Biochemist: The target is a nucleotidyltransferase family protein from Chloroflexota: MAYNDIRAAQIEWSAESILDFLRQNRDTLRNMGVKKIGLFGSYVRGEQHSNSDIDLLFSMENMTFVRWMDVWNFLEDHFGSPVDLVPEQDLRIELRPLVLPEVRYVEGL

The starting antibody Fv, numbered sequentially along each chain (H: heavy, L: light, target residues unprefixed), is: VH: QVQLLESGAVLARPGTSVKISCKASGFLYNFGVIHWVKQRPGQGLEWIGGNAPIFGYTMYDPKFQGRVTITADTSTSTVFMELSSLRSEDTAVYYCARSASSLLRYWGQGTLVTVSS VL: DIQMTQSPSSLSASVGDRVTITCKASQDVGRRLSWYQQKPEKAPKSLIYYARNLEDGVPSRFSGSGSGTDYTLTISSLQPEDFATYYCLQGPGVPRTFGGGTKVEIK

This is the structural model for those sequences.
């Protein structure tokens, strides 16, 4: 019981390790309908602290609430850390000029 | 700073409706999922429903289906809950909360609704 | 619906005591179980997510454990500010369901 839960809770994430993890899961994300996914926010700027959420901007084919939650649950289960999974259309318009230039997308989706 | 601010206390008569608001500020995106939670005096927490305004998608506990309407105004970053056909058992504090996936991380201060004749 | 059975419904304890609260789910919730603390006339405050992870600013005397259907919140050495009601909440089900709550009272 306790052994199997420890791995995710002990990972110290960085921009590179987050992106590598997403790359390793490209096939799964693609099969779930994800078209684009990228990292933004404190992690991409190197300003994160231990409790920073992992901020991901994404889009998917035929987006629905259920499909959004499925991807979100998948990502949180694998990261073992809080994730903010933001659909591109949900990104506040006043934040787009600040966020979009810094987003680091995963290639090959 | 992330904050959810709810509208003020309401006194209402049975059979009428009440509409309460939850204004979000300090979030990276407009709403995510906003949940509503009921707590009757001296009782536990009860989930009412949740809303993802971007999709126009709403989930309700079947116990509230038909009497509760959750809507949003993206221009003011505000989510609303309207409860109709009020009864005495609807006297409760109503919280809004924003989830980070499954966790209700951010909570409003609560809105007391009192239903009395 | 996923039923959450929380126990005990109340307990009396002294400062310094070890307190254990359990939640049992009617189905596997996959560690998507969170714990909340609520003091009188206040909004709930999140304590623990994914069954075991402390929220920022939560004292280390709080810990969570469990998997599958059985989950536990432990306070290793109760402090005066810990007298409150505690709730669990399951994440995967719709409707979402809270445990019935555990009121921790001063002995």
């Amino acid at each position: 019981m306790a052994y199997n839960d420890i791995r995710a809770a002990q990972i110290e994430w960085s921009a590179e390790s987050i992106l590598d993890f997403l790359r390793q899961n490209r096939d799964t994300l693609r099969n779930m309908g994800v078209k684009k996914i990228g990292l933004f926010g404190s992690y991409v700027r190197g300003e994160q602290h231990s409790n920073s959420d992992i901020d991901l901007l994404f889009s998917m084919e035929n987006m629905t609430f259920v499909r959004w939650m499925d991807v979100w649950n998948f990502l949180e289960d694998h990261f073992g850390s809080p994730v903010d999974l933001v659909p591109e259309q949900d990104l506040r318009i006043e934040l787009r000029p600040l966020v979009l230039p810094e987003v680091r997308y995963v290639e090959g989706l | 700073q992330v904050q959810l601010l709810e509208s003020g206390a309401v006194l209402a008569r049975p059979g009428t409706s009440v509409k309460i608001s939850c204004k979000a500020s300090g979030f990276l995106y407009n709403f995510g999922v906003i949940h509503w939670v009921k707590q009757r005096p001296g009782q536990g927490l009860e989930w009412i429903g949740g809303n993802a305004p971007i999709f126009g998608y709403t989930m309700y506990d079947p116990k509230f289906q038909g009497r509760v309407t959750i809507t949003a105004d993206t221009s003011t970053s505000t989510v609303f809950m309207e409860l109709s056909s009020l009864r005495s058992e609807d006297t409760a504090v109503y919280y809004c909360a924003r989830s980070a996936s499954s966790l209700l991380r951010y909570w409003g201060q609560g809105t007391l609704v009192t239903v009395s004749s | 619906d996923i039923q959450m059975t929380q126990s005990p419904s109340s307990l009396s304890a002294s400062v310094g005591d070890r307190v254990t609260i359990t939640c049992k789910a009617s189905q596997d919730v996959g560690r998507r179980l969170s714990w909340y603390q609520q003091k009188p006339e206040k909004a709930p405050k999140s304590l623990i997510y994914y069954a075991r992870n402390l929220e920022d600013g939560v004292p280390s005397r709080f810990s969570g454990s469990g998997s599958g259907t059985d989950y536990t919140l432990t306070i290793s050495s109760l402090q005066p500010e810990d007298f409150a009601t505690y709730y669990c909440l399951q994440g995967p089900g719709v409707p979402r369901t809270f445990g019935g709550g555990t009121k921790v009272e001063i002995k």

Structural biologist: All the structures are predicted, so every verdict on binding is computed rather than measured.

Biochemist: H:Arg105, in CDR-H3, only grazes Asp53 and Pro82. What effect does H:Arg105Gly have on binding?

Structural biologist: Predicted binding suffers badly, and no reliable complex emerges. Such faint contacts don't explain that, though losing a positive charge near an acidic surface may matter. The starting design remains the current lead.

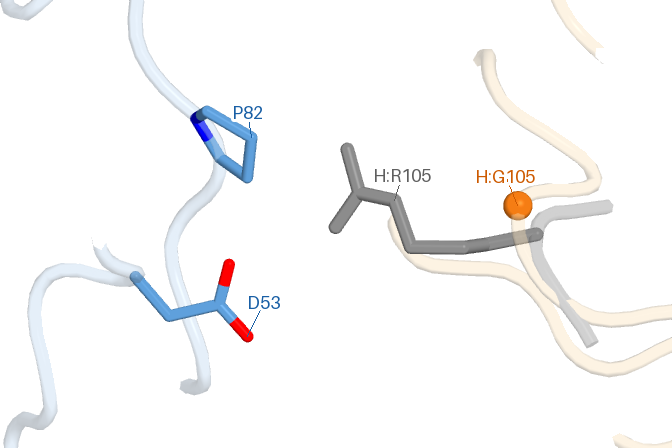
H:Arg105Gly near Asp53 and Pro82, with the old side chain gray, the new one orange and target residues blue. Here and below, any dashes link polar atoms that lie close in one sampled model; the text goes by what most predictions agree on, which may be fewer bonds.

Biochemist: In CDR-H1, H:Leu28 rests against Phe40, while H:Asn30 brushes Asp90 and Arg92. How does H:Leu28Phe + H:Asn30Gly alter recognition?

Structural biologist: Predicted recognition improves, and this candidate becomes the current lead. H:Phe28 lies against Arg92 and hydrogen-bonds to it through the backbone. H:Gly30 makes little contact, and H:Tyr29 loses Val86, but H:Phe27 reaches Leu95, H:Gly32 bonds to Asp90 and H:Ala100 meets Trp72. A larger ring and a flexible glycine may seat the loop better together; their contributions can't be separated.

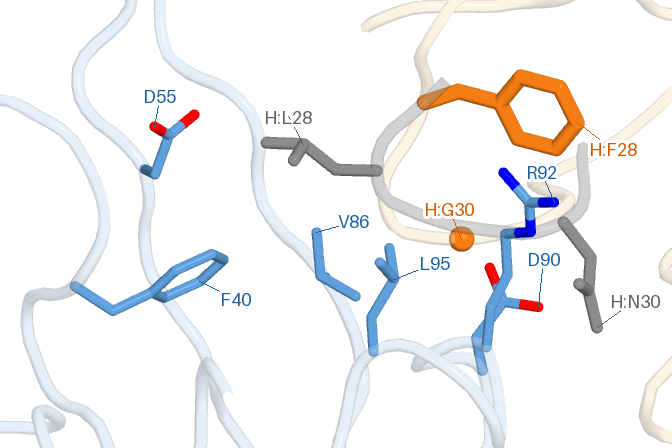
H:Leu28Phe + H:Asn30Gly with Phe40, Asp90, Arg92 and Leu95.

Biochemist: L:Val94, in CDR-L3, lightly touches Val66. What does L:Val94Thr do to the interaction?

Structural biologist: It tightens the modelled interaction, so the current lead now carries this replacement too. Threonine makes no lasting target contact, while H:Tyr29 regains Val86. A polar group may suit an exposed position, but the local contacts don't explain the gain.

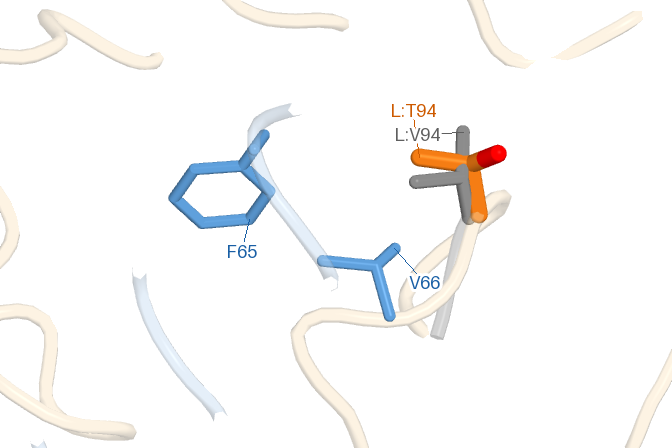
L:Val94Thr beside Phe65 and Val66.

Biochemist: L:Asn53, in CDR-L2, just reaches Asp77. How would L:Asn53Tyr change engagement?

Structural biologist: It weakens predicted engagement. Tyrosine leans on Gly80 and the antibody repositions. L:Arg32 picks up Asn73 and Asp77, but H:His35 leaves Phe65, H:Ala100 leaves Trp72 and H:Ser102 loses a hydrogen bond to Asn73. Accommodating a ring at the edge seems to cost central contacts.

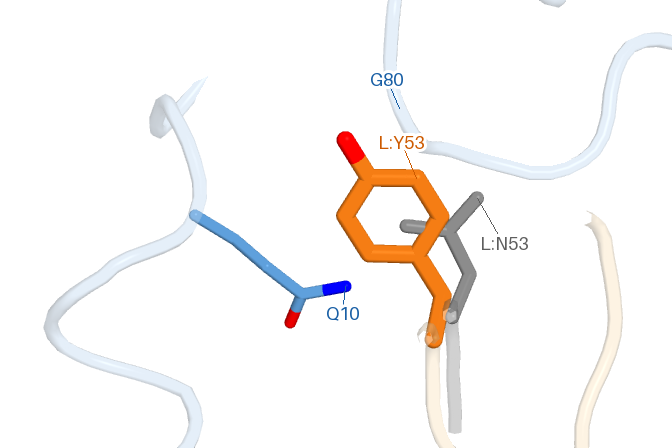
L:Asn53Tyr near Gln10 and Gly80, with the old binder overlaid on the new pose.

Biochemist: H:Tyr29 nestles among Phe40, Asp55, Val86, Leu91, Leu95 and Val99, with a backbone hydrogen bond to Arg92. H:Phe31 bonds to Asp90 through its backbone. Is H:Tyr29Phe + H:Phe31Leu affinity-enhancing, affinity-reducing or neutral?

Structural biologist: Strongly affinity-reducing, by prediction. Both backbone bonds survive, and H:Phe29 keeps the pocket contacts except Val99. However, H:Phe27 loses Leu95, H:Phe28 stops lying against Arg92, and H:Ser102 loses a bond to Asn73. The loop probably fits less snugly, and either replacement could contribute.

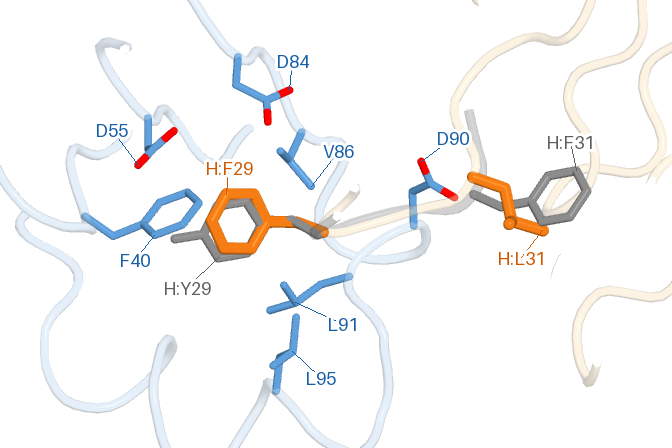
H:Tyr29Phe + H:Phe31Leu with Phe40, Asp55, Val86, Asp90, Leu91 and Leu95.

Biochemist: How would H:Tyr29Phe alone, in that same pocket, fare against the current lead?

Structural biologist: Far worse, in the prediction. The antibody moves, leaving phenylalanine only skimming Arg92, and the backbone bonds from H:Phe28 to Arg92 and H:Phe31 to Asp90 disappear. Only a hydroxyl has been removed, so I infer that this largely greasy pocket, which also contains Asp55, favors a ring with a polar tip.

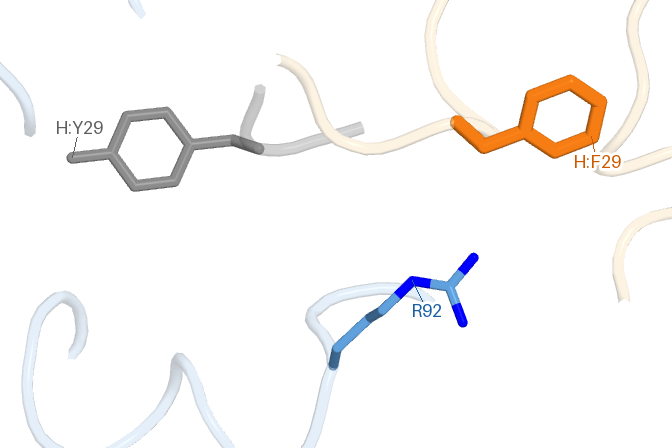
H:Tyr29Phe near Arg92, with the old binder superimposed on the new pose.

Biochemist: H:Phe28 lies along Arg92, and H:Ala100 in CDR-H3 touches Trp72. Characterise the effect of H:Phe28Ile + H:Ala100Lys.

Structural biologist: Computed binding suffers greatly. Isoleucine keeps the backbone bond to Arg92 but loses the packing. Lysine forms a salt bridge with Asp53 and contacts Trp72, Val83 and Asp84. The antibody settles differently, with H:Val33 off Trp68 and H:His35 off Phe65. New charge pairs apparently don't repay the lost packing.

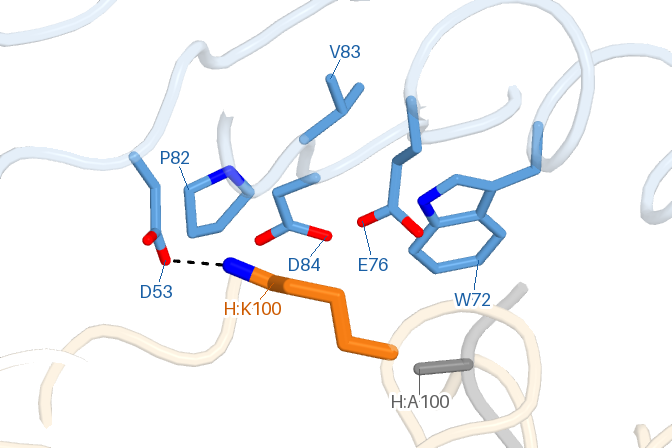
H:Ala100Lys with Asp53, Trp72, Val83 and Asp84.

Biochemist: Take H:Tyr29 in its pocket and L:Asn53 at the fringe of Asp77. What happens to recognition with H:Tyr29Phe + L:Asn53Tyr?

Structural biologist: Predicted recognition worsens sharply, with no trustworthy arrangement from which to read contacts. Each replacement is unfavorable alone, and neither rescues the other.

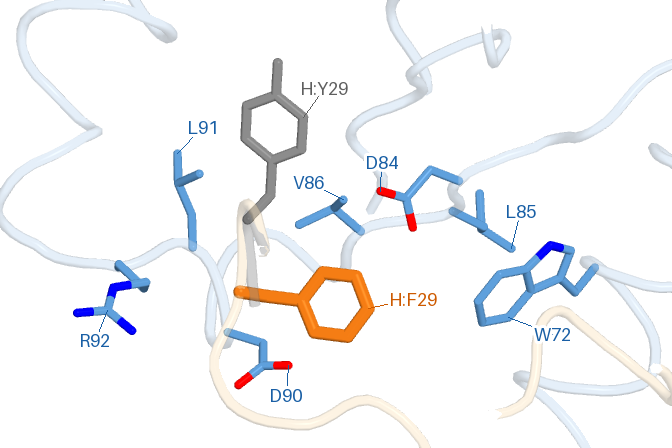
H:Tyr29Phe with Asp84, Val86, Asp90, Leu91 and Arg92.

Biochemist: The framework residue L:Tyr49 sits against Glu76. What does L:Tyr49Thr do to the interaction?

Structural biologist: It loosens the predicted interaction. Threonine has no persistent partner, and the binder moves. H:Arg105 pairs with Asp53, but H:His35 loses Phe65, H:Ala100 loses Trp72 and H:Ser102 loses a bond to Asn73. Tyrosine's reach to Glu76 may help hold the binder's orientation.

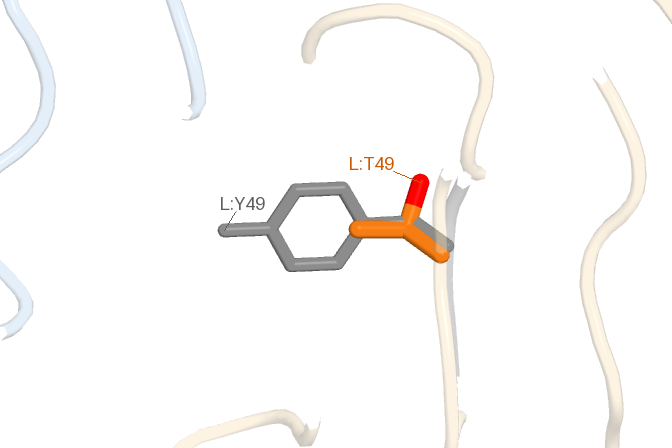
L:Tyr49Thr, with the old binder overlaid on the new pose and no target residue near enough to draw.

Biochemist: H:Ser102, in CDR-H3, hydrogen-bonds to Asn73 through both backbone and side chain, and L:Asn53 grazes Asp77. How does H:Ser102Arg + L:Asn53Tyr change engagement?

Structural biologist: Modelled engagement weakens. Arginine merely brushes Met69 and Asn73, while tyrosine again meets Gly80. Salt bridges form elsewhere, but packing against Phe65, Trp72 and Val86 is reduced. Losing serine's bonds plausibly hurts, although L:Asn53Tyr is already unfavorable by itself.

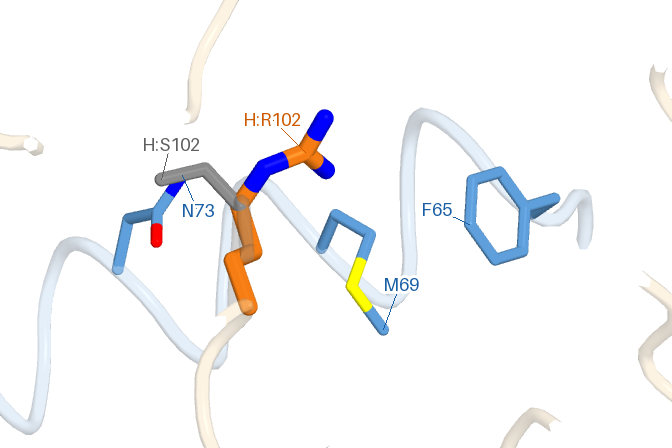
H:Ser102Arg beside Phe65, Met69 and Asn73.

Biochemist: H:Tyr29 touches Asp55 as well as the pocket's hydrophobic lining. How would you classify H:Tyr29Arg?

Structural biologist: As heavily affinity-reducing in the model. Arginine makes a salt bridge to Asp55 and keeps Val86 and the Arg92 backbone bond, but gives up Phe40, Leu91, Leu95 and Val99 as the binder repositions. With the phenylalanine result, this suggests the pocket needs both the ring and the hydroxyl.

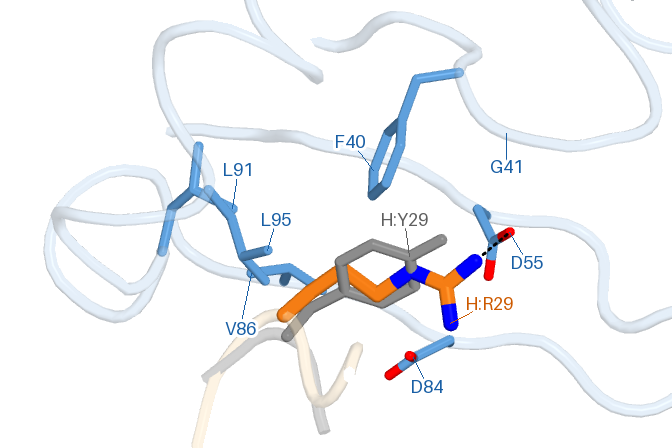
H:Tyr29Arg with Phe40, Asp55, Val86, Leu91 and Leu95.

Biochemist: L:Asp56, in CDR-L2, has a glancing contact with Pro82. How would L:Asp56Met compare with the current lead?

Structural biologist: It is predicted to do worse. Methionine settles against Pro82, while the distant H:Phe28 loses its packing with Arg92. Extra hydrophobic contact at this edge doesn't seem to pay, and the contacts offer no clear mechanism.

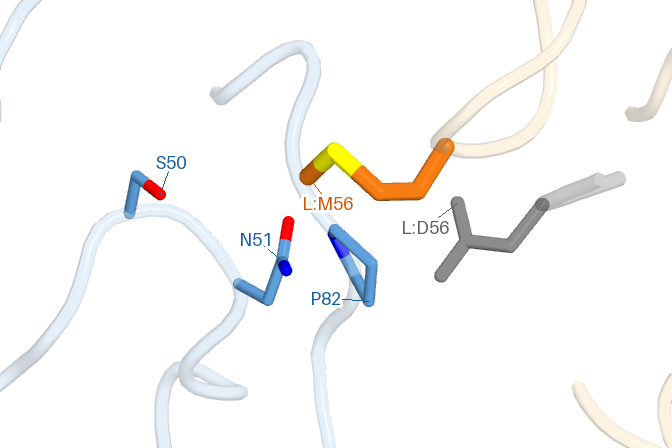
L:Asp56Met near Ser50, Asn51 and Pro82.

Biochemist: Back to H:Ser102 and its hydrogen bonds with Asn73. What is the effect of H:Ser102His alone?

Structural biologist: Predicted binding suffers severely. Histidine loses those bonds and only grazes Glu76. The antibody is displaced, and H:Tyr29 loses Val86 and Leu91. As with arginine, a larger side chain probably can't sit close enough to the helix to bond as serine does.

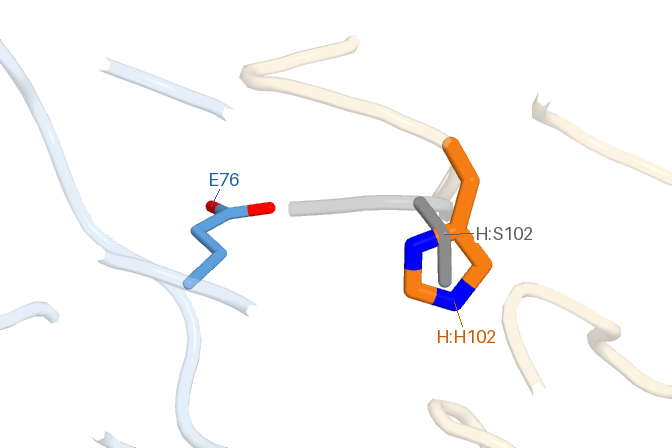
H:Ser102His near Glu76, with the old binder superimposed on the new pose.

Biochemist: In CDR-L2, L:Tyr50 contacts Asn73 and Asp77. L:Arg52 packs and hydrogen-bonds with Tyr3 and forms a salt bridge with Asp77, but lies near the like-charged Arg7. How does L:Tyr50Met + L:Arg52Ser alter recognition?

Structural biologist: Computed recognition worsens. Methionine keeps only Asn73, serine has no stable contact, and CDR-H1 loses some packing. Any relief of repulsion from Arg7 seems outweighed by giving up Tyr3 and Asp77, though I can't divide the cost between the replacements.

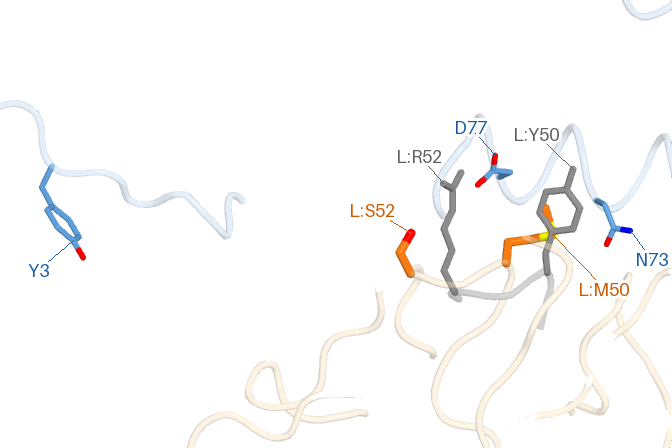
L:Tyr50Met + L:Arg52Ser with Tyr3, Asn73 and Asp77.

Biochemist: H:Ala100 touches Trp72, and H:Ser102 bonds to Asn73. What does H:Ala100Lys + H:Ser102Arg do to the interaction?

Structural biologist: It loosens the predicted interaction greatly. Lysine leaves Trp72 for Asp84 and a salt bridge with Asp53, and arginine lies against Met69. In the altered orientation, L:Arg31 loses Asp77 and L:Arg32 swaps Asp70 for Asp77. These long side chains probably spoil the close fit of CDR-H3 against the helix.

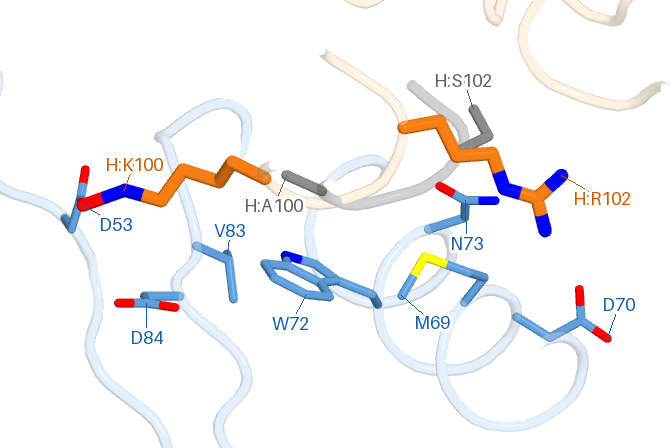
H:Ala100Lys + H:Ser102Arg with Asp53, Met69, Trp72, Asn73 and Asp84.

Biochemist: H:Ser99, in CDR-H3, skims Phe65 and Met69, while L:Tyr49 rests on Glu76. How would H:Ser99Phe + L:Tyr49Trp change engagement?

Structural biologist: It weakens predicted engagement by a wide margin. Phenylalanine meets Met69 and Trp72, and tryptophan trades Glu76 for Ser81 and Pro82. Meanwhile H:Tyr29 loses Val86 and Leu91, and H:His35 loses Phe65. Added bulk at either position may pry established contacts apart.

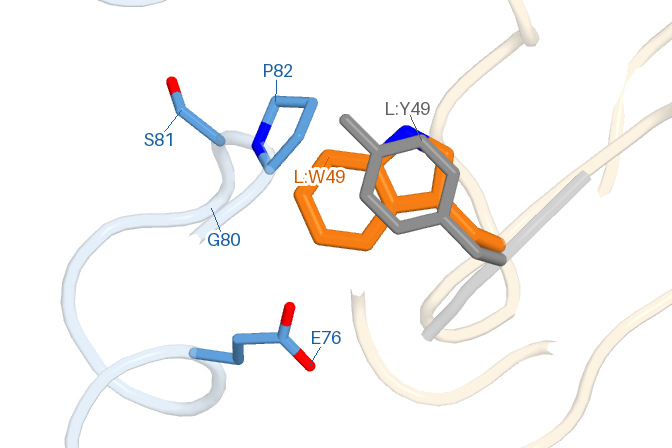
L:Tyr49Trp with Glu76, Gly80, Ser81 and Pro82, the old binder overlaid on the new pose.

Biochemist: H:Phe31 has its backbone bond to Asp90. H:Ser101 touches Trp72 and hydrogen-bonds to Asn73 and Glu76. Which class does H:Phe31Arg + H:Ser101Val fall into?

Structural biologist: It is expected to be strongly affinity-reducing, and no dependable complex is found. Valine lacks serine's hydrogen-bonding hydroxyl, and arginine might unsettle CDR-H1, but both explanations are conjecture.

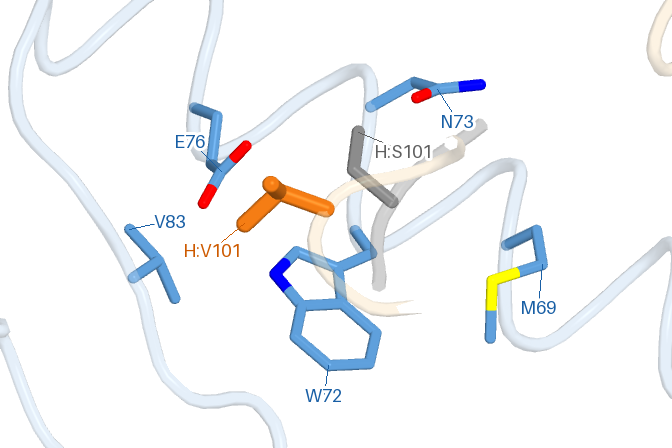
H:Ser101Val with Trp72, Asn73 and Glu76, the variant superimposed on the earlier design's pose.

Biochemist: H:Gly30 lightly touches Asp90 and Arg92, and H:Arg105 now just reaches Glu76. How would H:Gly30Ala + H:Arg105Gln fare against the current lead?

Structural biologist: Much worse, as modelled. Alanine meets Arg92 and glutamine finds no regular partner. The binder moves, separating H:Phe27 from Leu95 and H:Tyr29 from Phe40, and H:Phe28 loses its packing with Arg92. The loop may need glycine's freedom, or the lost charge may matter, as I suspect for H:Arg105Gly.

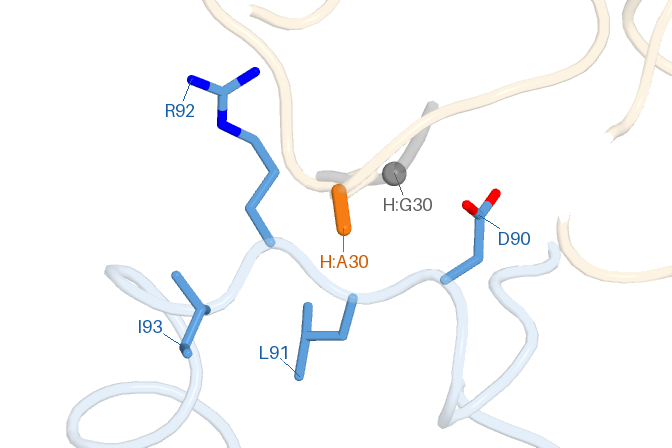
H:Gly30Ala with Asp90, Leu91, Arg92 and Ile93.

Biochemist: Which candidate is best overall?

Structural biologist: The one carrying H:Leu28Phe + H:Asn30Gly + L:Val94Thr. Its predicted binding is far better than the starting design's, and its interface is modelled with confidence.

Its sequence is: VH: QVQLLESGAVLARPGTSVKISCKASGFFYGFGVIHWVKQRPGQGLEWIGGNAPIFGYTMYDPKFQGRVTITADTSTSTVFMELSSLRSEDTAVYYCARSASSLLRYWGQGTLVTVSS VL: DIQMTQSPSSLSASVGDRVTITCKASQDVGRRLSWYQQKPEKAPKSLIYYARNLEDGVPSRFSGSGSGTDYTLTISSLQPEDFATYYCLQGPGTPRTFGGGTKVEIK

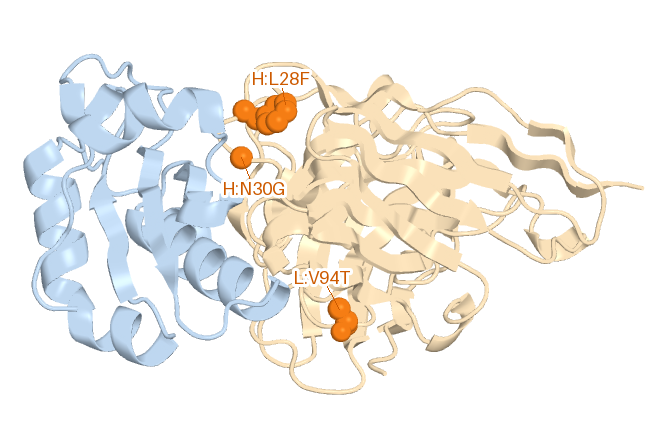
The whole final complex, with the target pale blue, the binder pale orange and side chains that differ from the start as orange spheres.

Biochemist: What does this target want from a binder?

Structural biologist: The predictions favor tyrosine at H:29, filling the pocket of Phe40, Asp55, Val86, Leu91, Leu95 and Val99. Around it, they favor the pairing of H:Phe28 and H:Gly30, with the loop's backbone bonding to Asp90 and Arg92.

Against the helix bearing Trp72, Asn73 and Glu76, they favor small residues: H:Ala100 for close packing, and H:Ser101 and H:Ser102 for hydrogen bonds. Only H:102 has a replacement made alone to support that. H:Val33, H:Ile54, H:Phe55 and H:Met59 cover the hydrophobic patch around Phe65 and Trp68, though no candidate varies them.

On the light chain, the favored design sets L:Tyr49 and L:Tyr50 against Glu76 and Asp77, with L:Arg31, L:Arg32 and L:Arg52 pairing with Asp70 or Asp77. L:Thr94 and H:Arg105 are worth keeping despite little direct contact.

The predictions argue against enlarging the small CDR-H3 residues, adding rings or greasy side chains at L:53 and L:56, and trading snug packing for a salt bridge. Here a new contact often comes at the price of established ones elsewhere.